# Reshaping a minibinder against a Yersinia peptidase

The starting design was a 91-residue minibinder with two main holds on its target, a prolyl oligopeptidase family serine peptidase from Yersinia enterocolitica. Its third strand paired with a target strand, while its first helix lay against a target helix.

Target sequence: ADVKSLEDPALGYPDVSTKVQAVIAWYPPINFLKMDEQWKQIGIDGQKHSTADSFESFLMRKQISQVPPDIMDTTNPEKYITKDVPPFLIQHGYKDSVIPRLQSQEFADKLAQAIGGDNVEYNLLMESDHAEDKYFHTQNNLERNYEFLSRHLNLK

Starting design: MEEEVEEEVEVEVEDDDDDGFFILMLVRRISVEELLEVLEAVMRGARDVPWLIIFVEKDDPDEPKVRVYIKFFGRDFEEIEEEFIRRFARR

The strand pairing ran from binder Leu52, Ile54 and Val56 to the target backbone between Gln21 and Trp26. On the binder's helix, Leu35, Leu36 and Leu39 covered a patch around target Leu142, Tyr146 and Leu149. Every structure and every shift in binding described here was computed, not measured.

## Step 1: Phe22 to Leu, Asp59 to Thr

Binder Phe22 had no lasting contact with the target, and Asp59 only grazed target Lys19. On this prediction, the changes would make binding stronger, and both were kept.

Leu22 reached target Ser5, while Thr59 made no lasting contact. Elsewhere, binder Trp51 met target Pro28 and Ile54 met target Ile24, so the benefit may have been indirect.

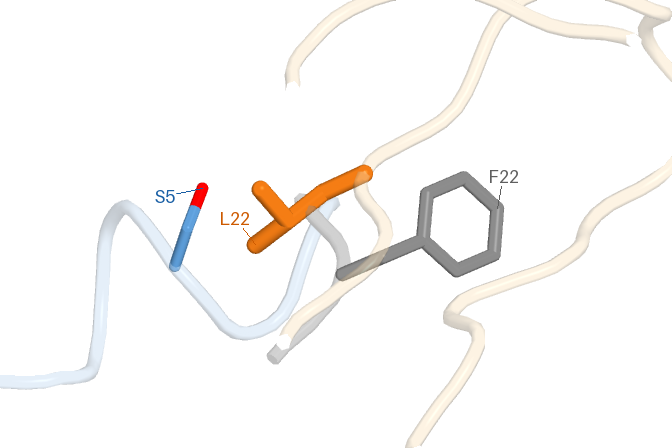
Phe22 to Leu beside target Ser5, with the old side chain gray, the new one orange and target residues blue. In every panel, a dashed line is a polar contact in that particular model; the text follows the consensus of the predictions, so the two can differ.

## Step 2: Asp18 to Glu, Leu39 to Lys, Glu40 to Ser

Binder Leu39 sat among target Leu142, Asn145, Tyr146 and Leu149. Asp18 brushed target Phe58 and Arg61, and Glu40 brushed His137 and Leu142. Compared with the best design so far, the trio was predicted to reduce affinity, and it was dropped.

Glu18 formed a salt bridge with target Arg61 and Ser40 held no contact. The binder shifted, leaving Lys39 against target Trp26. A charge in that largely hydrophobic patch was a plausible cause.

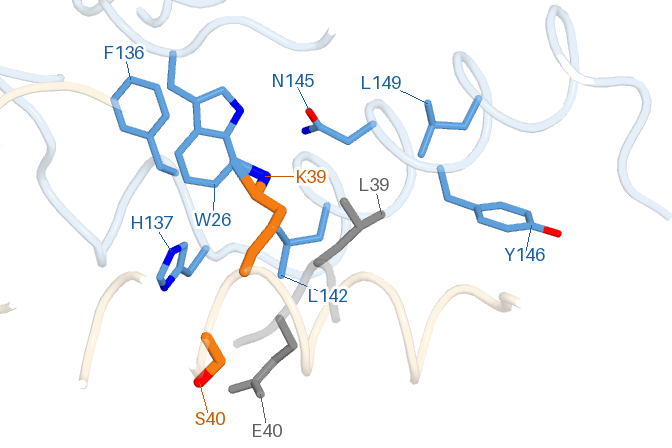
Leu39 to Lys and Glu40 to Ser near target Trp26, His137, Leu142 and Tyr146.

## Step 3: Pro50 to Asp, Leu52 to Trp, Val66 to Glu

Binder Pro50 made a backbone hydrogen bond to target His130, Leu52 paired with and leaned on Trp26, and Val66 touched Leu155. After these changes, the modelled binder held on far more loosely, so they were discarded.

No reliable placement emerged. Tryptophan may have crowded the strand pairing, or the new acids may have been unwelcome, but their effects could not be separated.

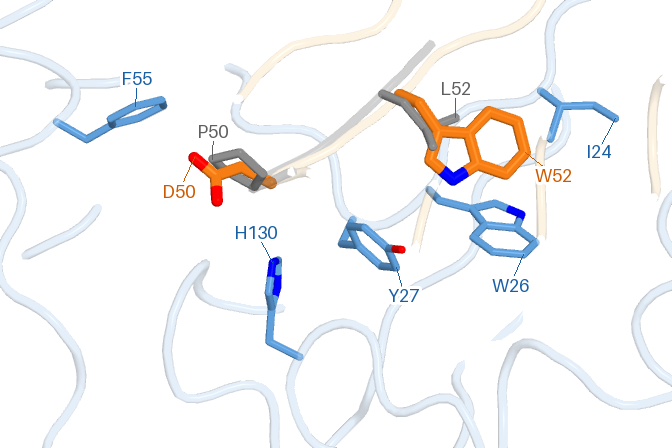
Leu52 to Trp and Pro50 to Asp near target Trp26, Tyr27 and His130.

## Step 4: Leu39 to Ala, Phe55 to Val, Glu57 to Val

Binder Leu39 filled the patch on the target helix, Phe55 touched target Tyr13, Val16, Val20 and Val23, and Glu57 lay against Lys19. With these changes, predicted binding appeared greatly diminished, and none was kept.

Again the binder could not be placed with confidence. Trimming side chains at both holds at once may have removed too much support.

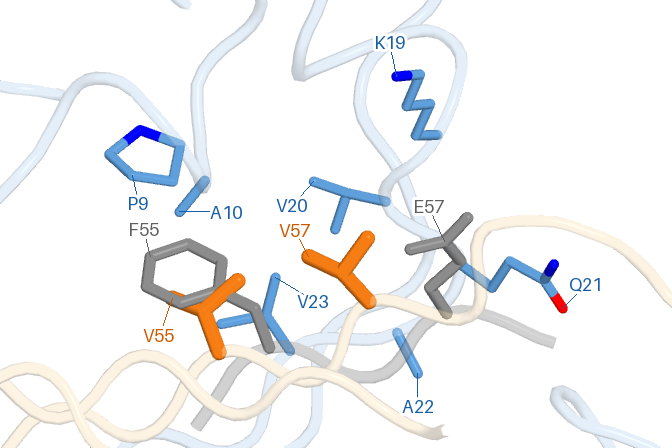
Phe55 to Val and Glu57 to Val near target Lys19, Val20 and Val23.

## Step 5: Asp16 to Glu, Leu22 to Phe, Leu36 to Trp

Binder Asp16 had no lasting contact, Leu22 touched target Ser5, and Leu36 rested on Leu142 and Tyr146. By this prediction, the set would weaken binding, and it was left behind.

Glu16 and the restored Phe22 held no contacts. Trp36 spread onto target Gln139 and Glu143, but binder Leu39 lost Leu142. The large ring may have disturbed its neighbor, though undoing part of step 1 could also have mattered.

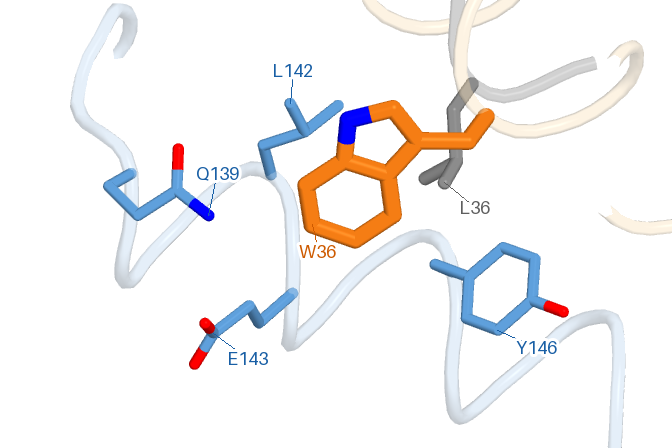
Leu36 to Trp against target Gln139, Leu142, Glu143 and Tyr146.

## Step 6: Pro50 to Arg

Binder Pro50 contributed its backbone hydrogen bond to target His130. Against the best design so far, this change was predicted to enhance affinity greatly, and it was carried forward.

Arg50 retained that bond, added one to target Gln47 and lay against target Phe55. Binder Trp51 also reached target Leu59. Arginine probably suited the site because its long stem can cover an aromatic ring while its tip donates hydrogen bonds.

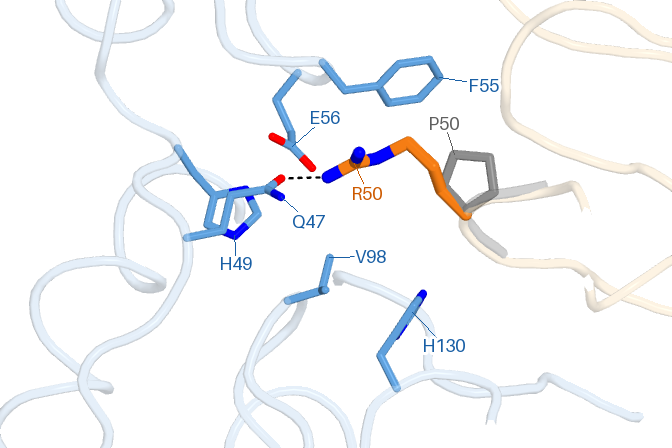
Pro50 to Arg among target Gln47, Phe55 and His130.

## Step 7: Ile23 to Gly, Tyr69 to Glu

Binder Ile23 had no lasting target contact, and Tyr69 touched target Val16. After the pair of changes, the binder was expected to hold on far more loosely, so both were dropped.

Neither new residue engaged the target, and binder Lys58 lost target Leu153. Both positions lie in strands, where glycine is often destabilizing, so the binder's own sheet may have suffered.

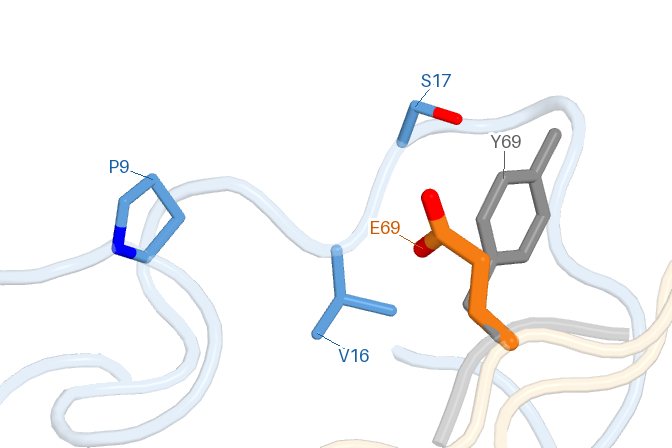
Tyr69 to Glu near target Pro9, Val16 and Ser17.

## Step 8: Met25 to Leu, Leu36 to Ala, Phe55 to Glu

Binder Met25 made no lasting contact, Leu36 touched target Leu142 and Tyr146, and Phe55 touched Leu6, Val20 and Val23. In their presence, the three changes appeared to diminish modelled binding, and they were set aside.

Leu25 stayed out of the interface, Ala36 kept only target Tyr146, and Glu55 lay against the two valines. Thinner helix packing and an acid on a hydrophobic surface were both possible costs.

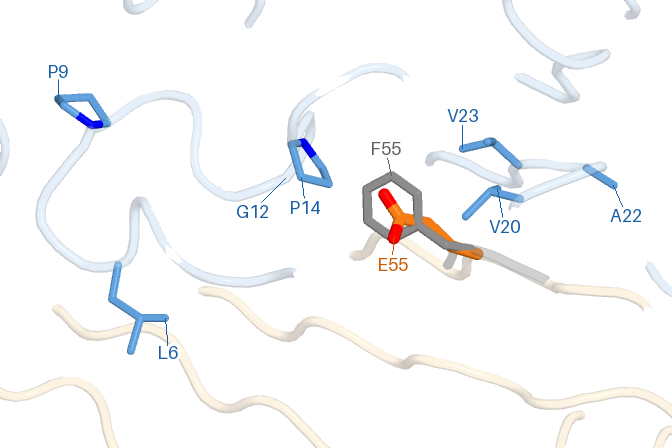
Phe55 to Glu near target Leu6, Val20 and Val23.

## Step 9: Met43 to Ala, Arg47 to Ser, Phe55 to Ala

Binder Met43 touched target Trp26, His137, Asn141 and Leu142, and Arg47 formed a salt bridge with Asp133. Phe55 still covered target Leu6, Val20 and Val23. On this prediction, the changes would make binding stronger, and all were kept.

Ala43 retained target Trp26 and His137, Ser47 merely skimmed Ala131 and Asp133, and Ala55 touched Val20. Binder Glu40 now settled against target His137. Smaller side chains may have let the helix seat better, though no single change could be credited.

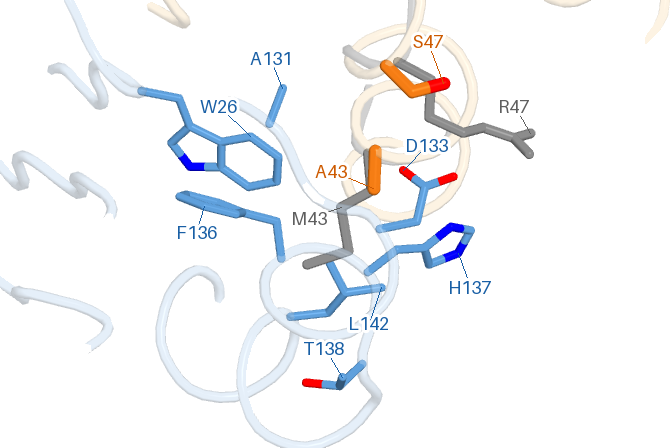
Met43 to Ala and Arg47 to Ser near target Trp26, Asp133 and His137.

## Step 10: Phe73 to Leu

Binder Phe73 rested against target Phe55. Relative to the best design so far, leucine was predicted to reduce affinity sharply, and it was not kept.

Leu73 touched target Phe55 and Leu59, but binder Trp51 lost target Phe55 and Glu40 lost His137. The ring may have organized an aromatic cluster that leucine could not sustain.

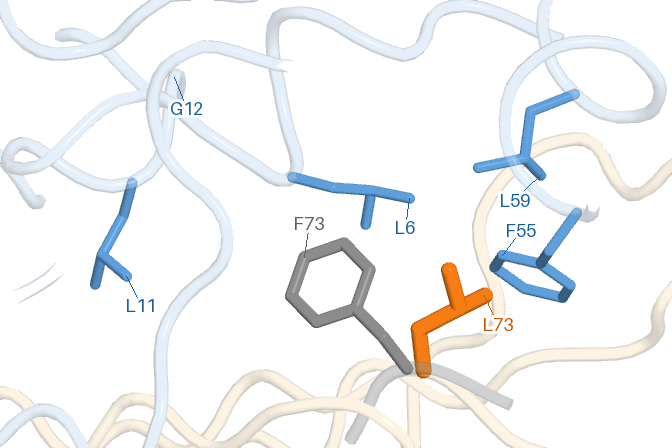
Phe73 to Leu beside target Phe55 and Leu59.

## Step 11: Lys71 to Thr

Binder Lys71 lay against target Leu11. After this change, the modelled binder held on more loosely, so lysine stayed.

Thr71 touched target Gly12 instead. Its shorter side chain probably could not replace the hydrophobic stem that lysine offered to Leu11.

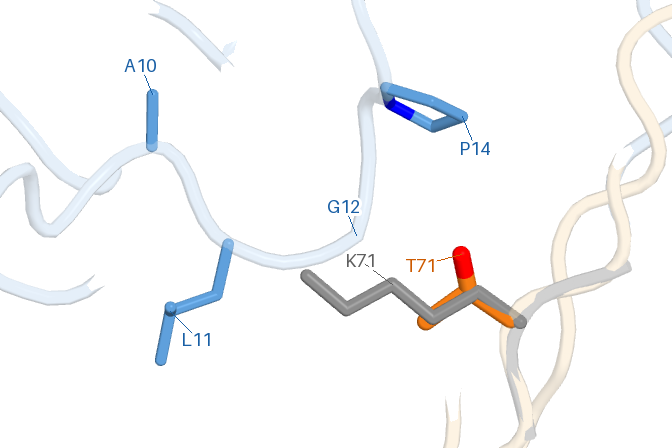
Lys71 to Thr near target Leu11 and Gly12.

## Step 12: Leu36 to Arg, Ile53 to Gln, Glu57 to Tyr

Binder Leu36 touched target Leu142, Glu143 and Tyr146, Ile53 skimmed Val23 through Ala25, and Glu57 lay against Lys19. With these changes, predicted binding appeared essentially unaffected, and the best design so far stood.

Arg36 kept target Tyr146 and formed a salt bridge with Glu143. Gln53 made only glancing contacts, while Tyr57 covered target Lys19, Val20 and Gln21. Binder Glu40 no longer rested against target His137, so gains and losses may have cancelled.

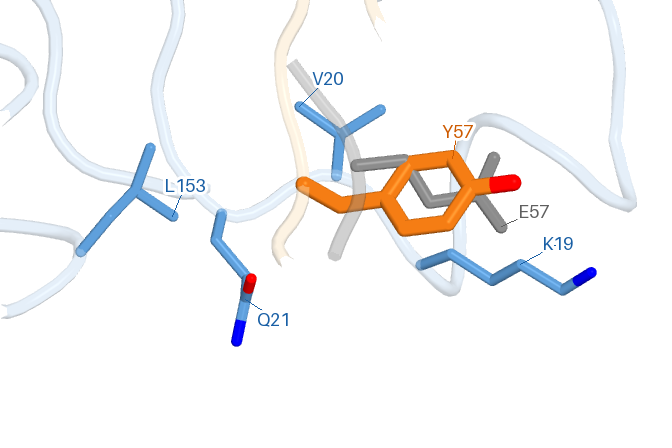
Glu57 to Tyr beside target Lys19, Val20 and Gln21.

## Step 13: Ala46 to Gln

Binder Ala46 sat against target Trp26. By this prediction, glutamine would make binding much weaker, and it was discarded.

Gln46 hydrogen-bonded to target Tyr27, but binder Glu40 lost His137 and binder Asp19 lost its salt bridge with target Arg61. The site probably had little room, so the longer side chain may have nudged the helix away.

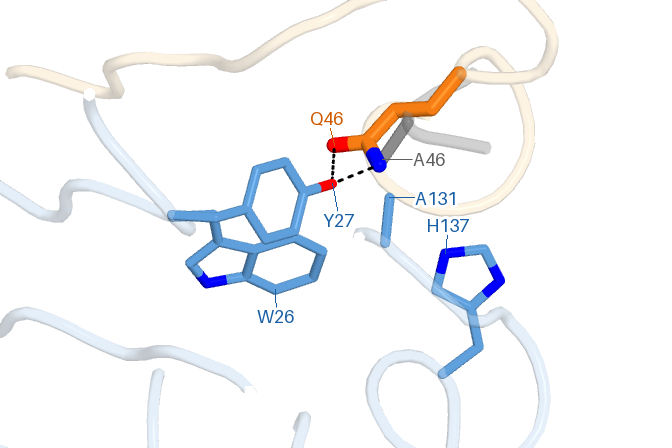
Ala46 to Gln near target Trp26, Tyr27 and His137.

## Step 14: Leu36 to Ala, Glu40 to Asp

Binder Leu36 covered target Leu142, Glu143 and Tyr146, while Glu40 touched Leu142 and hydrogen-bonded to His137. Compared with the best design so far, the pair was predicted to reduce affinity greatly, and it was dropped.

Ala36 only grazed target Leu142, and Asp40 only grazed His137. Binder Leu35 and Leu39 both lost target Tyr146, suggesting that the shortened side chains loosened the helix as a whole.

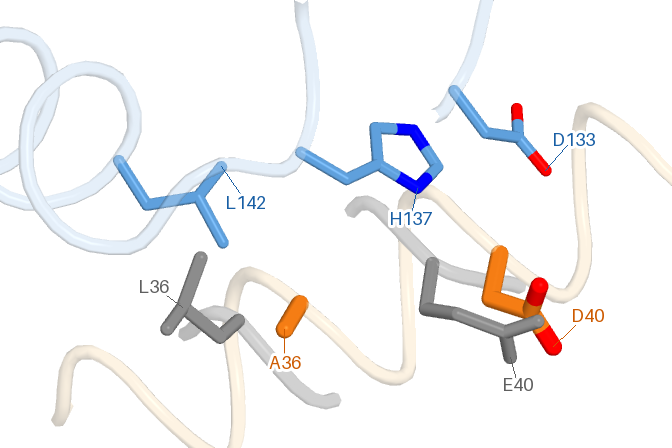
Glu40 to Asp and Leu36 to Ala near target His137 and Leu142, with the old binder laid onto the new pose.

## Step 15: Ile53 to Gln, Glu57 to Tyr, Lys58 to Arg

Binder Ile53 skimmed target Val23 through Ala25, Glu57 touched Lys19, and Lys58 made a backbone hydrogen bond to Gln21. After these changes, the binder was expected to hold on more loosely, and they were not kept.

Gln53 touched target Ala25, Tyr57 again covered Lys19 through Gln21, and Arg58 added hydrogen bonds to the backbone of Leu153 and Asn154. However, binder Glu40 lost target His137 and Phe73 lost target Phe55, which may have outweighed those additions.

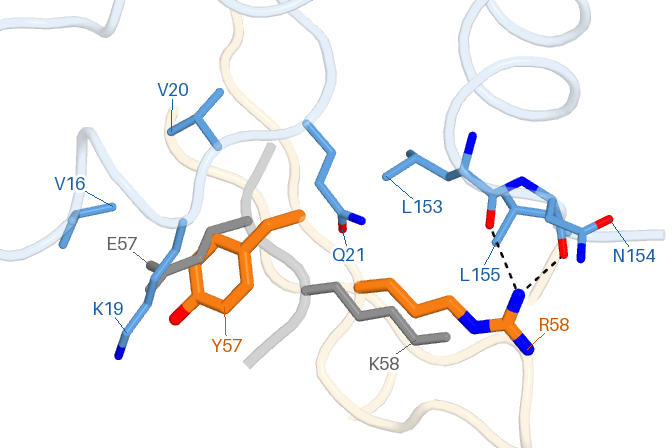
Glu57 to Tyr and Lys58 to Arg near target Lys19, Gln21, Leu153 and Asn154.

## The final design and what the target wants

The best design overall came from step 9. It carried Phe22 to Leu, Met43 to Ala, Arg47 to Ser, Pro50 to Arg, Phe55 to Ala and Asp59 to Thr. It was predicted to bind far better than the start, with a confidently modelled interface.

Final design: MEEEVEEEVEVEVEDDDDDGFLILMLVRRISVEELLEVLEAVARGASDVRWLIIAVEKTDPDEPKVRVYIKFFGRDFEEIEEEFIRRFARR

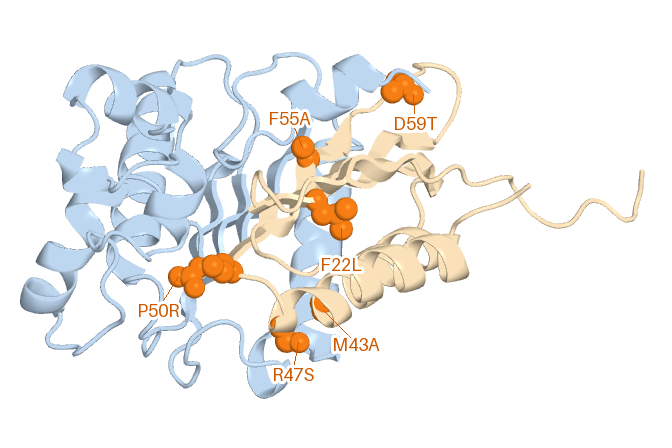
The whole final complex, with the target pale blue, the binder pale orange and side chains that differ from the start as orange spheres.

The predictions favor keeping the strand pairing through binder Leu52, Ile54 and Val56. Beside it, they favor arginine at binder position 50 and aromatic rings at 51 and 73, all gathered around target Phe55, plus a long side chain at 71 to reach target Leu11.

On the binder's helix, they favor leucines at 35, 36 and 39 against target Tyr146, although arginine at 36 was tolerated alongside other changes. Glutamate at 40 suits target His137, and small residues at 43 and 46 suit target Trp26. Neither a large ring at binder position 55 nor the salt bridge from 47 appeared necessary.

The clearest things to avoid are lengthening Ala46, replacing the ring of Phe73 with leucine and shortening Lys71. Grouped changes also argue against charging or shrinking Leu39, shortening Leu36 and Glu40 together, and putting glycine in the binder's sheet. Extra contacts at one position often came with losses elsewhere, so the predictions favor side chains that let both helix and strand stay seated.